The binder covers a patch of helices and loops on a GNAT family N-acetyltransferase from Pseudomonadota. This surface mixes hydrophobic side chains with acidic and basic ones. All structures and binding outcomes here come from computation rather than measurement.

Target sequence: MRGDIPPVSIHGVDVLDAEVLGFLLQARAALFAGRMDLDAMPPDLRHFAQSYGTAPGRMLVARGAEGRVVGSIACRAYDHRFAHLHYPNGGVVEVVRLYVAPGQRRQGLARRLFLTLKAHALAQGVNTLYLHTHPFLPGAIDFWRAMGFRLLCVDDDPPWRTTHMEWVARA

Starting minibinder, 85 residues: MTKEEKIEKFYKELIDIAKNGKKNPRKMLKNLKDFEKFLESEKGLDKEEIKNQIKIKELLILYFFKQSKDRKKLKKELEKIKKLL

At the start, the binder's helix 1 sets E4 by target R46 and H47, Y11 against target M41 and R46, and I15 and K19 by target D39. Helix 3 lays I56, L59, L60 and Y63 across target L16, D17, A18, L21, G22, L25 and R46. Each design mutates the baseline, the best binder so far, and is compared with it.

## Design 1

Q: Is predicted binding worse or better with E4→M and L59→Q?

A: Far worse. In the baseline, E4 forms a salt bridge with target R46 and a hydrogen bond with target H47, while L59 rests on target L16, D17 and A18. The mutant has no reliable pose. Losing the charge, making a hydrophobic contact polar, or both could be responsible. The baseline stays.

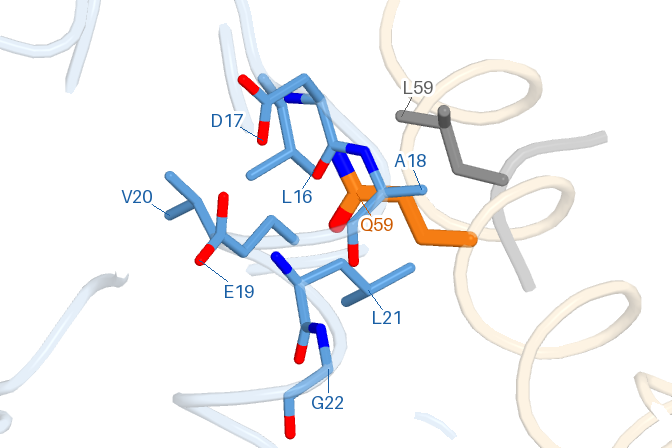
L59→Q is overlaid on the earlier pose near target L16, D17, A18 and L21, with the old side chain gray, the new one orange and target residues blue. In every panel, a dashed line is a polar contact in that particular model; a bond that most other predictions lack is treated as absent in the text.

## Design 2

Q: With I15→F, would the binder be expected to hold the target more firmly?

A: Yes, more firmly. On helix 1, I15 lies against target D39 and A40. Phenylalanine keeps these contacts and reaches target M41, and binder I7 now meets target R46. The larger ring probably fills hydrophobic space that isoleucine leaves open. F15 joins the baseline.

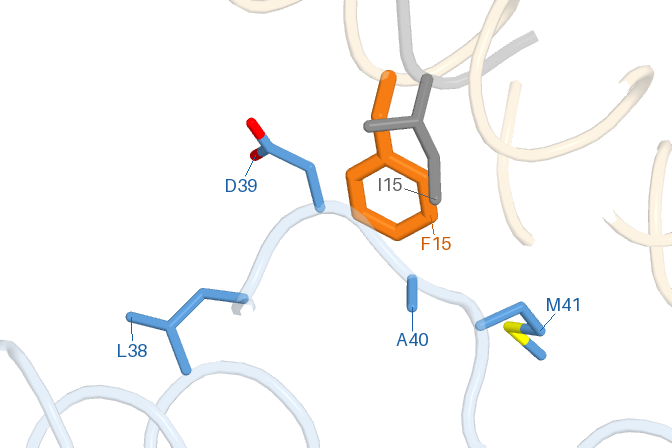
I15→F is shown with target L38, D39, A40 and M41.

## Design 3

Q: Do D16→K and K57→L weaken or strengthen predicted binding?

A: They strengthen it. On helix 1, D16 has no lasting target contact, whereas K16 lies against target D39. Removing a negative charge near that aspartate plausibly helps. Position 57, on helix 3, stays out of contact, though its share of the gain cannot be separated.

Elsewhere, binder E8 replaces E4 in the salt bridge to target R46, F15 reaches target L25, and K19 hydrogen-bonds to the backbone of target L38. Binder I7 leaves target R46, and Y63 leaves target L25. Both mutations carry forward.

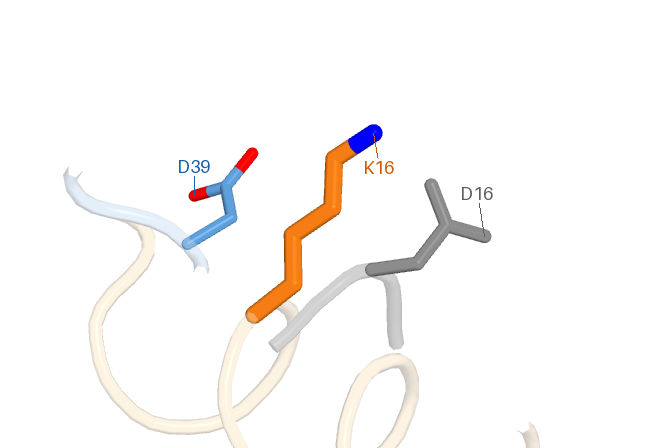
D16→K is shown with target D39.

## Design 4

Q: Consider E49→Q. Does it raise, lower or preserve predicted binding?

A: It lowers it sharply. E49, on helix 3, forms a salt bridge with target R46, but Q49 makes no lasting contact. Binder Y11 also loses target M41, and K12 loses target D37 and D39. Glutamine is about the size of glutamate, so the negative charge seems to be what matters. The baseline keeps E49.

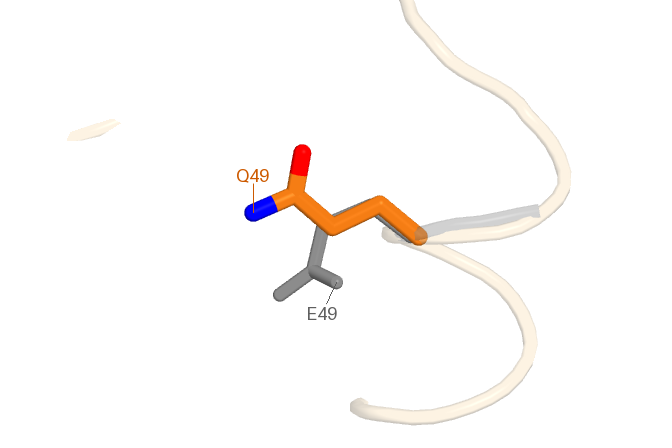
E49→Q is shown with the old binder overlaid on the new pose and no target residue close enough to draw.

## Design 5

Q: In which direction do F15→M, E49→K and K66→R push predicted binding?

A: Steeply downward. The pose changes, and M15 only grazes target G22, whereas F15 contacts target L25, D39, A40 and M41. K49 loses the salt bridge to target R46, and R66, in a binder loop, loses the one to target E19. A positive charge at 49 probably repels the arginine, consistent with design 4, but any of these mutations may contribute. None is kept.

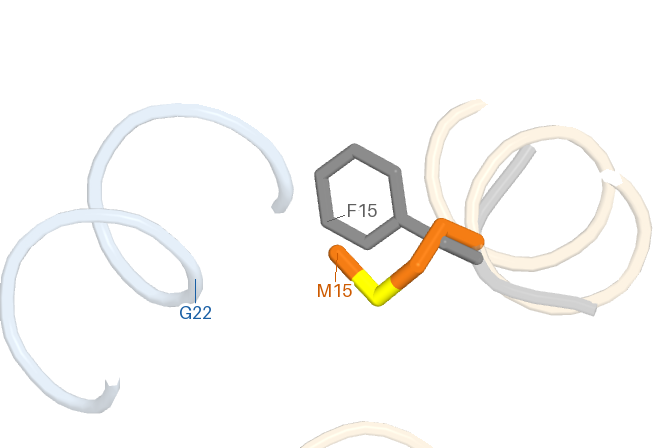
F15→M is shown near target G22, with the old binder overlaid on the new pose.

## Design 6

Q: Is predicted binding worse or better with F64→Y?

A: Neither; it is about the same. F64, on helix 3, rests against target L25, which Y64 only brushes. Binder K12 also loses contact with target D39. The added hydroxyl brings no evident benefit, and close packing here seems dispensable. The baseline stays.

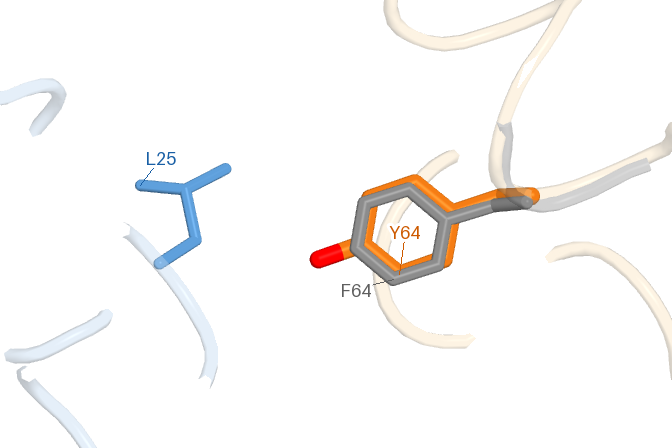
F64→Y is shown with target L25.

## Design 7

Q: Would Y11→F, K12→H and F64→A give a firmer predicted hold on the target?

A: No, about as firm as before. Y11 contacts target M41 and R46, while F11 only skims M41. H12 trades lysine's salt bridge with target D37 for a hydrogen bond, keeps target D39 and adds target A40. A64 no longer reaches target L25.

Binder F15 gains target P42, and Q53 gains target M41 and R46, while L60 loses target L21 and Y63 loses target E19 and G22. These shifts may offset one another. The baseline is unchanged.

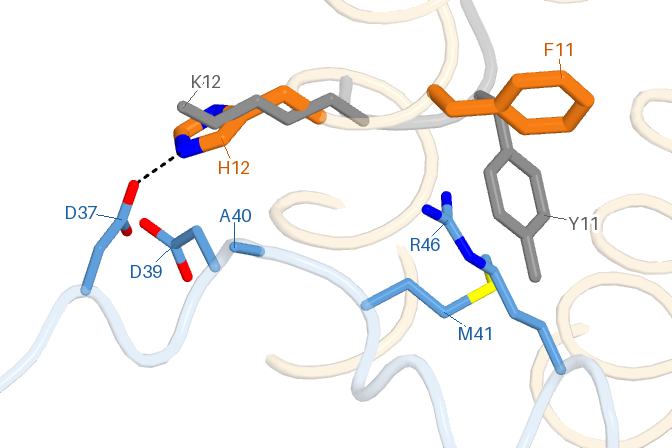
K12→H and Y11→F are shown with target D37, D39, A40, M41 and R46.

## Design 8

Q: Do E8→Y, N52→Q and L62→Y weaken or strengthen predicted binding?

A: They weaken it greatly. The binder takes a different pose, with Y8 meeting target R68 in place of glutamate's salt bridge to target R46. On helix 3, position 52 goes from grazing target R46 and H47 to grazing target A29, and position 62 loses its light touch on target A18. The lost charge at 8 is a plausible cause, though it is not tested alone. All are dropped.

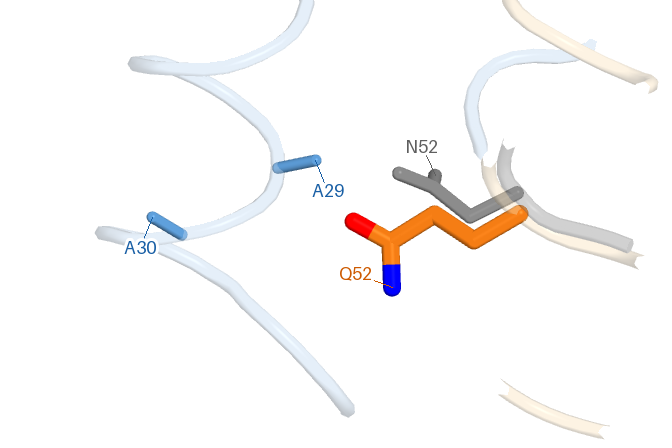
N52→Q is shown near target A29 and A30, with the old binder overlaid on the new pose.

## Design 9

Q: Consider F15→Q, L59→W and L60→G. Do they raise, lower or preserve predicted binding?

A: They lower it severely, and no dependable pose emerges. The baseline's F15 covers target L25 and M41, L59 spans target L16 to A18, and both leucines meet target L21. Glutamine is polar, tryptophan may crowd the surface, and glycine removes a side chain while tending to destabilize helices. Any could disrupt this hydrophobic packing. The baseline stands.

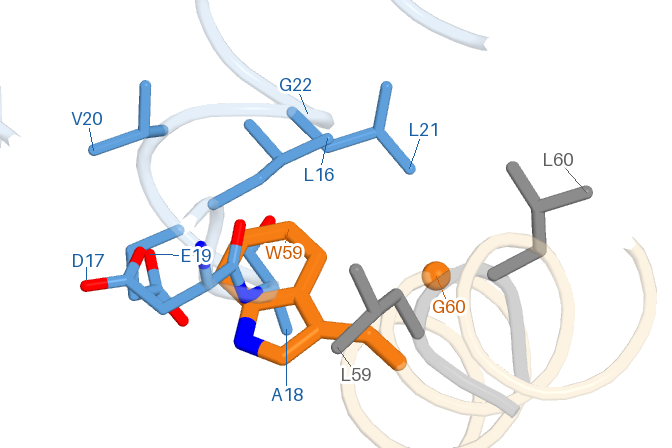
L59→W and L60→G are overlaid on the earlier pose beside target L16 through G22.

## Design 10

Q: Which way do F15→W and F64→M push predicted binding?

A: Far downward. W15 keeps target L25 and M41 and adds P42, but gives up target D39 and A40. M64 loses target L25. Binder Q53 gains a hydrogen bond to target R46, yet K12 and K16 lose their contacts with the target's acidic loop at D37 and D39. Since position 64 tolerates other mutations, the likelier explanation is that the bulky tryptophan displaces helix 1 from that loop. Neither is kept.

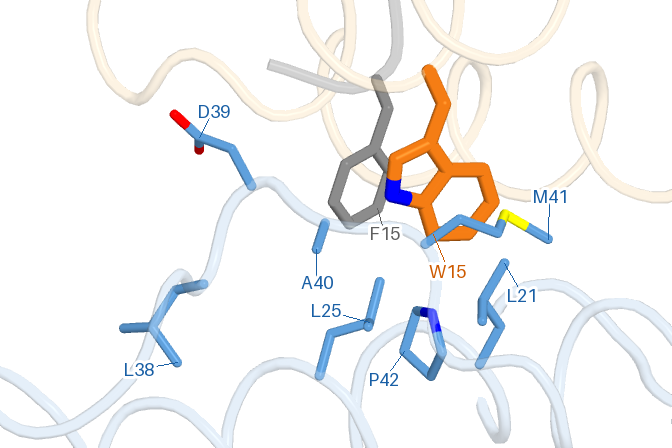
F15→W is shown with target L21, L25 and L38 through P42.

## Design 11

Q: Is predicted binding worse or better with E8→D, K12→Y and K66→H?

A: Much worse. The original residues form salt bridges with target R46, D37 and E19, respectively, and the mutant cannot be placed with confidence. Aspartate has a shorter reach than glutamate, while tyrosine and histidine lack lysine's dependable positive charge. Disturbing these pairings together may be too much. The baseline stays.

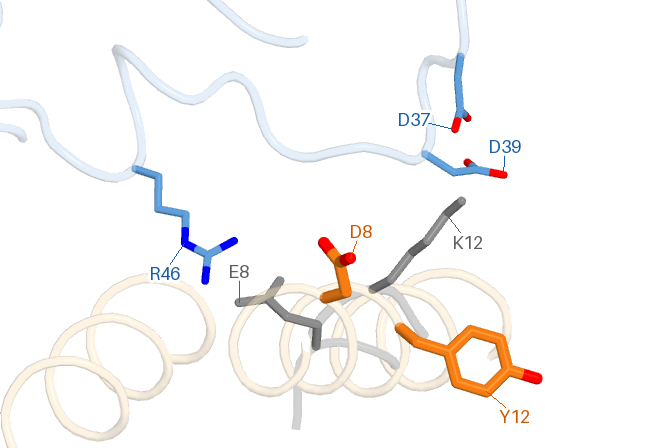
K12→Y and E8→D are overlaid on the earlier pose near target D37, D39 and R46.

## Design 12

Q: With K16→R, would the binder be expected to grip the target more firmly?

A: No, about as firmly as before. Both side chains lie against target D39. Each is long and positive, which probably makes them interchangeable beside this aspartate. The baseline retains K16.

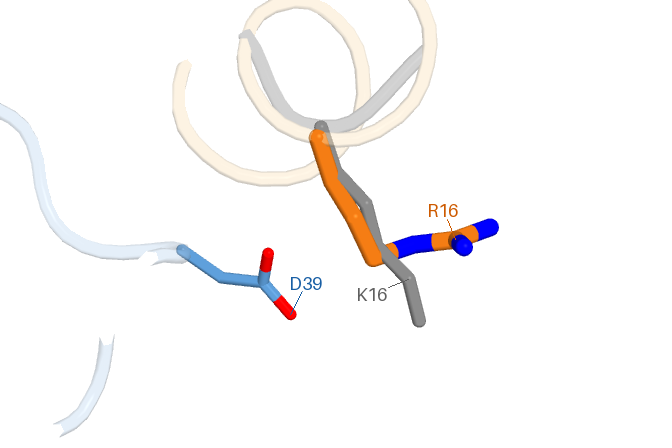
K16→R is shown with target D39.

## Design 13

Q: Do E8→D, K12→R and K16→M weaken or strengthen predicted binding?

A: They weaken it. Yet D8 still pairs with target R46, R12 still pairs with target D37, and both R12 and M16 touch target D39. Binder K19 even gains packing against target L38. The contacts do not explain the decline, though the shorter acid at 8 or the lost charge at 16 might matter. None carries forward.

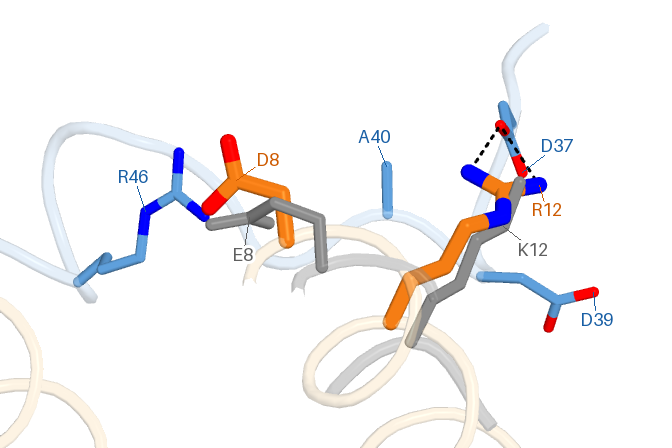
K12→R and E8→D are shown with target D37, D39, A40 and R46.

## Design 14

Q: Consider F15→R. Does it raise, lower or preserve predicted binding?

A: It lowers it drastically. F15 nestles among target L25, D39, A40 and M41, whereas the arginine mutant yields no trustworthy pose. Despite the nearby aspartate, this spot appears to need a hydrophobic side chain, probably because burying a charge against leucine and methionine is costly. F15 stays.

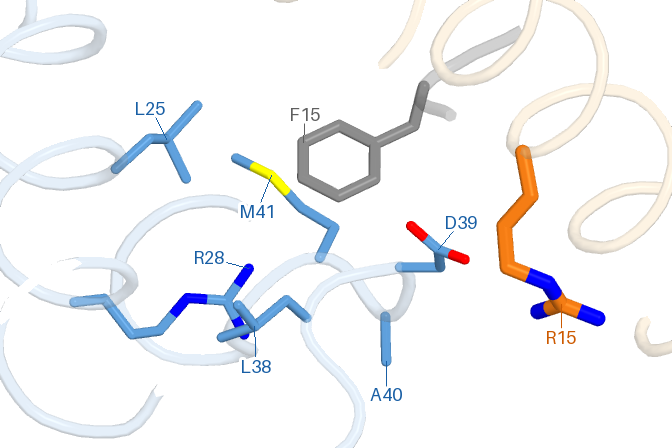
F15→R is overlaid on the earlier pose near target L25, R28 and L38 through M41.

## Design 15

Q: In which direction do G21→E, N31→T and F64→Y push predicted binding?

A: Upward. Binder positions 21, in a loop, and 31, on helix 2, have no lasting target contact before or after. Y64 again loosens the contact with target L25, while binder L60 gains target M41. F64→Y alone is neutral in design 6, so the gain presumably needs one or both of the other mutations. They may act through the binder's fold, but the contacts leave this unclear. All three enter the baseline.

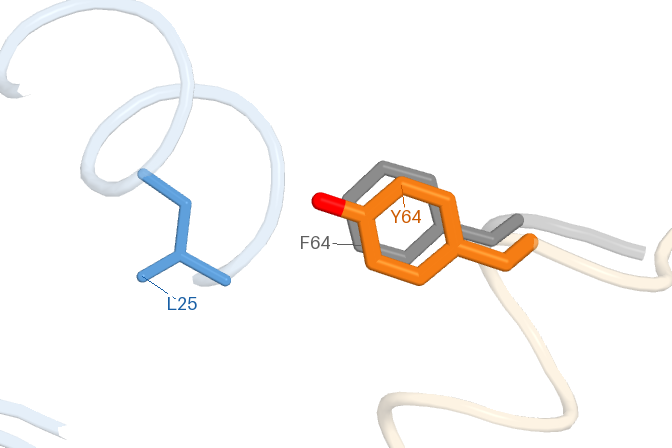
F64→Y is shown with target L25.

## Design 16

Q: Is predicted binding worse or better with R71→K?

A: Neither; it is essentially unchanged. On helix 4, neither side chain engages the target, and the swap conserves the positive charge. The baseline keeps R71.

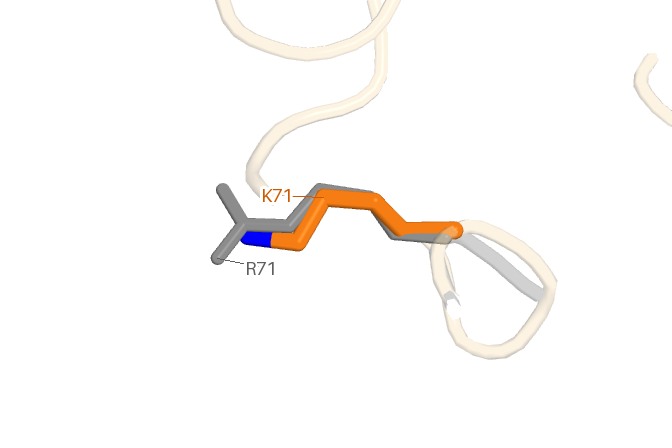
R71→K is shown with no target residue close enough to draw.

## Design 17

Q: Would K43→D give a firmer predicted hold on the target?

A: No, about the same hold. This binder loop position makes no lasting target contact with either residue, which probably explains why reversing its charge matters so little. The baseline keeps K43.

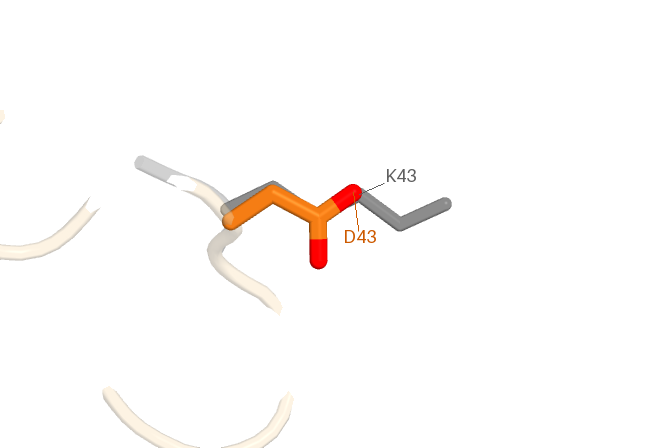
K43→D is shown with no target residue near enough to draw.

## What the target wants

The best binder is design 15, carrying I15→F, D16→K, G21→E, N31→T, K57→L and F64→Y. Its predicted binding is far better than that of the starting binder, and its interface is modelled with confidence.

Final sequence: MTKEEKIEKFYKELFKIAKNEKKNPRKMLKTLKDFEKFLESEKGLDKEEIKNQIKILELLILYYFKQSKDRKKLKKELEKIKKLL

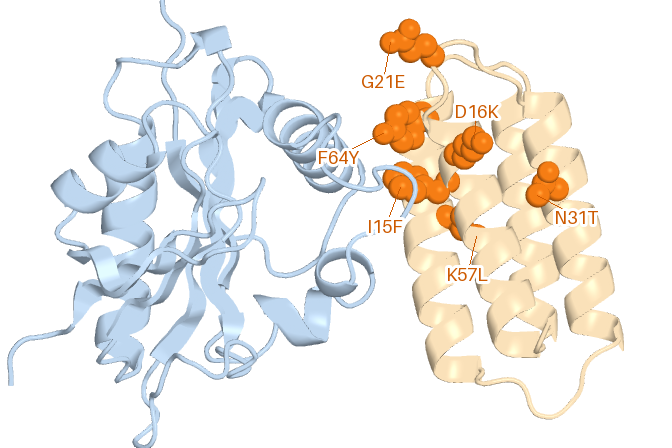
The final complex shows the target in pale blue, the binder in pale orange and the side chains that differ from the start as orange spheres.

The predictions favor a hydrophobic center with matching charges around it. Binder position 15 does best with phenylalanine, set against target L25, A40 and M41. Binder Y11 and I56 cover target M41 and R46, L59 and L60 cover target L21, and Y63 lies over target A18, E19 and G22 while hydrogen-bonding to target Q26.

Around that center, the predictions favor glutamates at binder positions 8 and 49 facing target R46, with the clearest evidence for E49. The target's D37 and D39 suit positive side chains at binder positions 12, 16 and 19, where arginine also serves at 16 and histidine is tolerated at 12 in one combination. Binder K66 pairs with target E19. Positions 43, 64 and 71 allow some variation.

The mutations to avoid, by these predictions, are arginine at binder position 15 and loss of the negative charge at 49. Tryptophan, methionine or glutamine at 15, and replacements for E8, L59 or L60, also look unfavorable, though each is seen only alongside other mutations.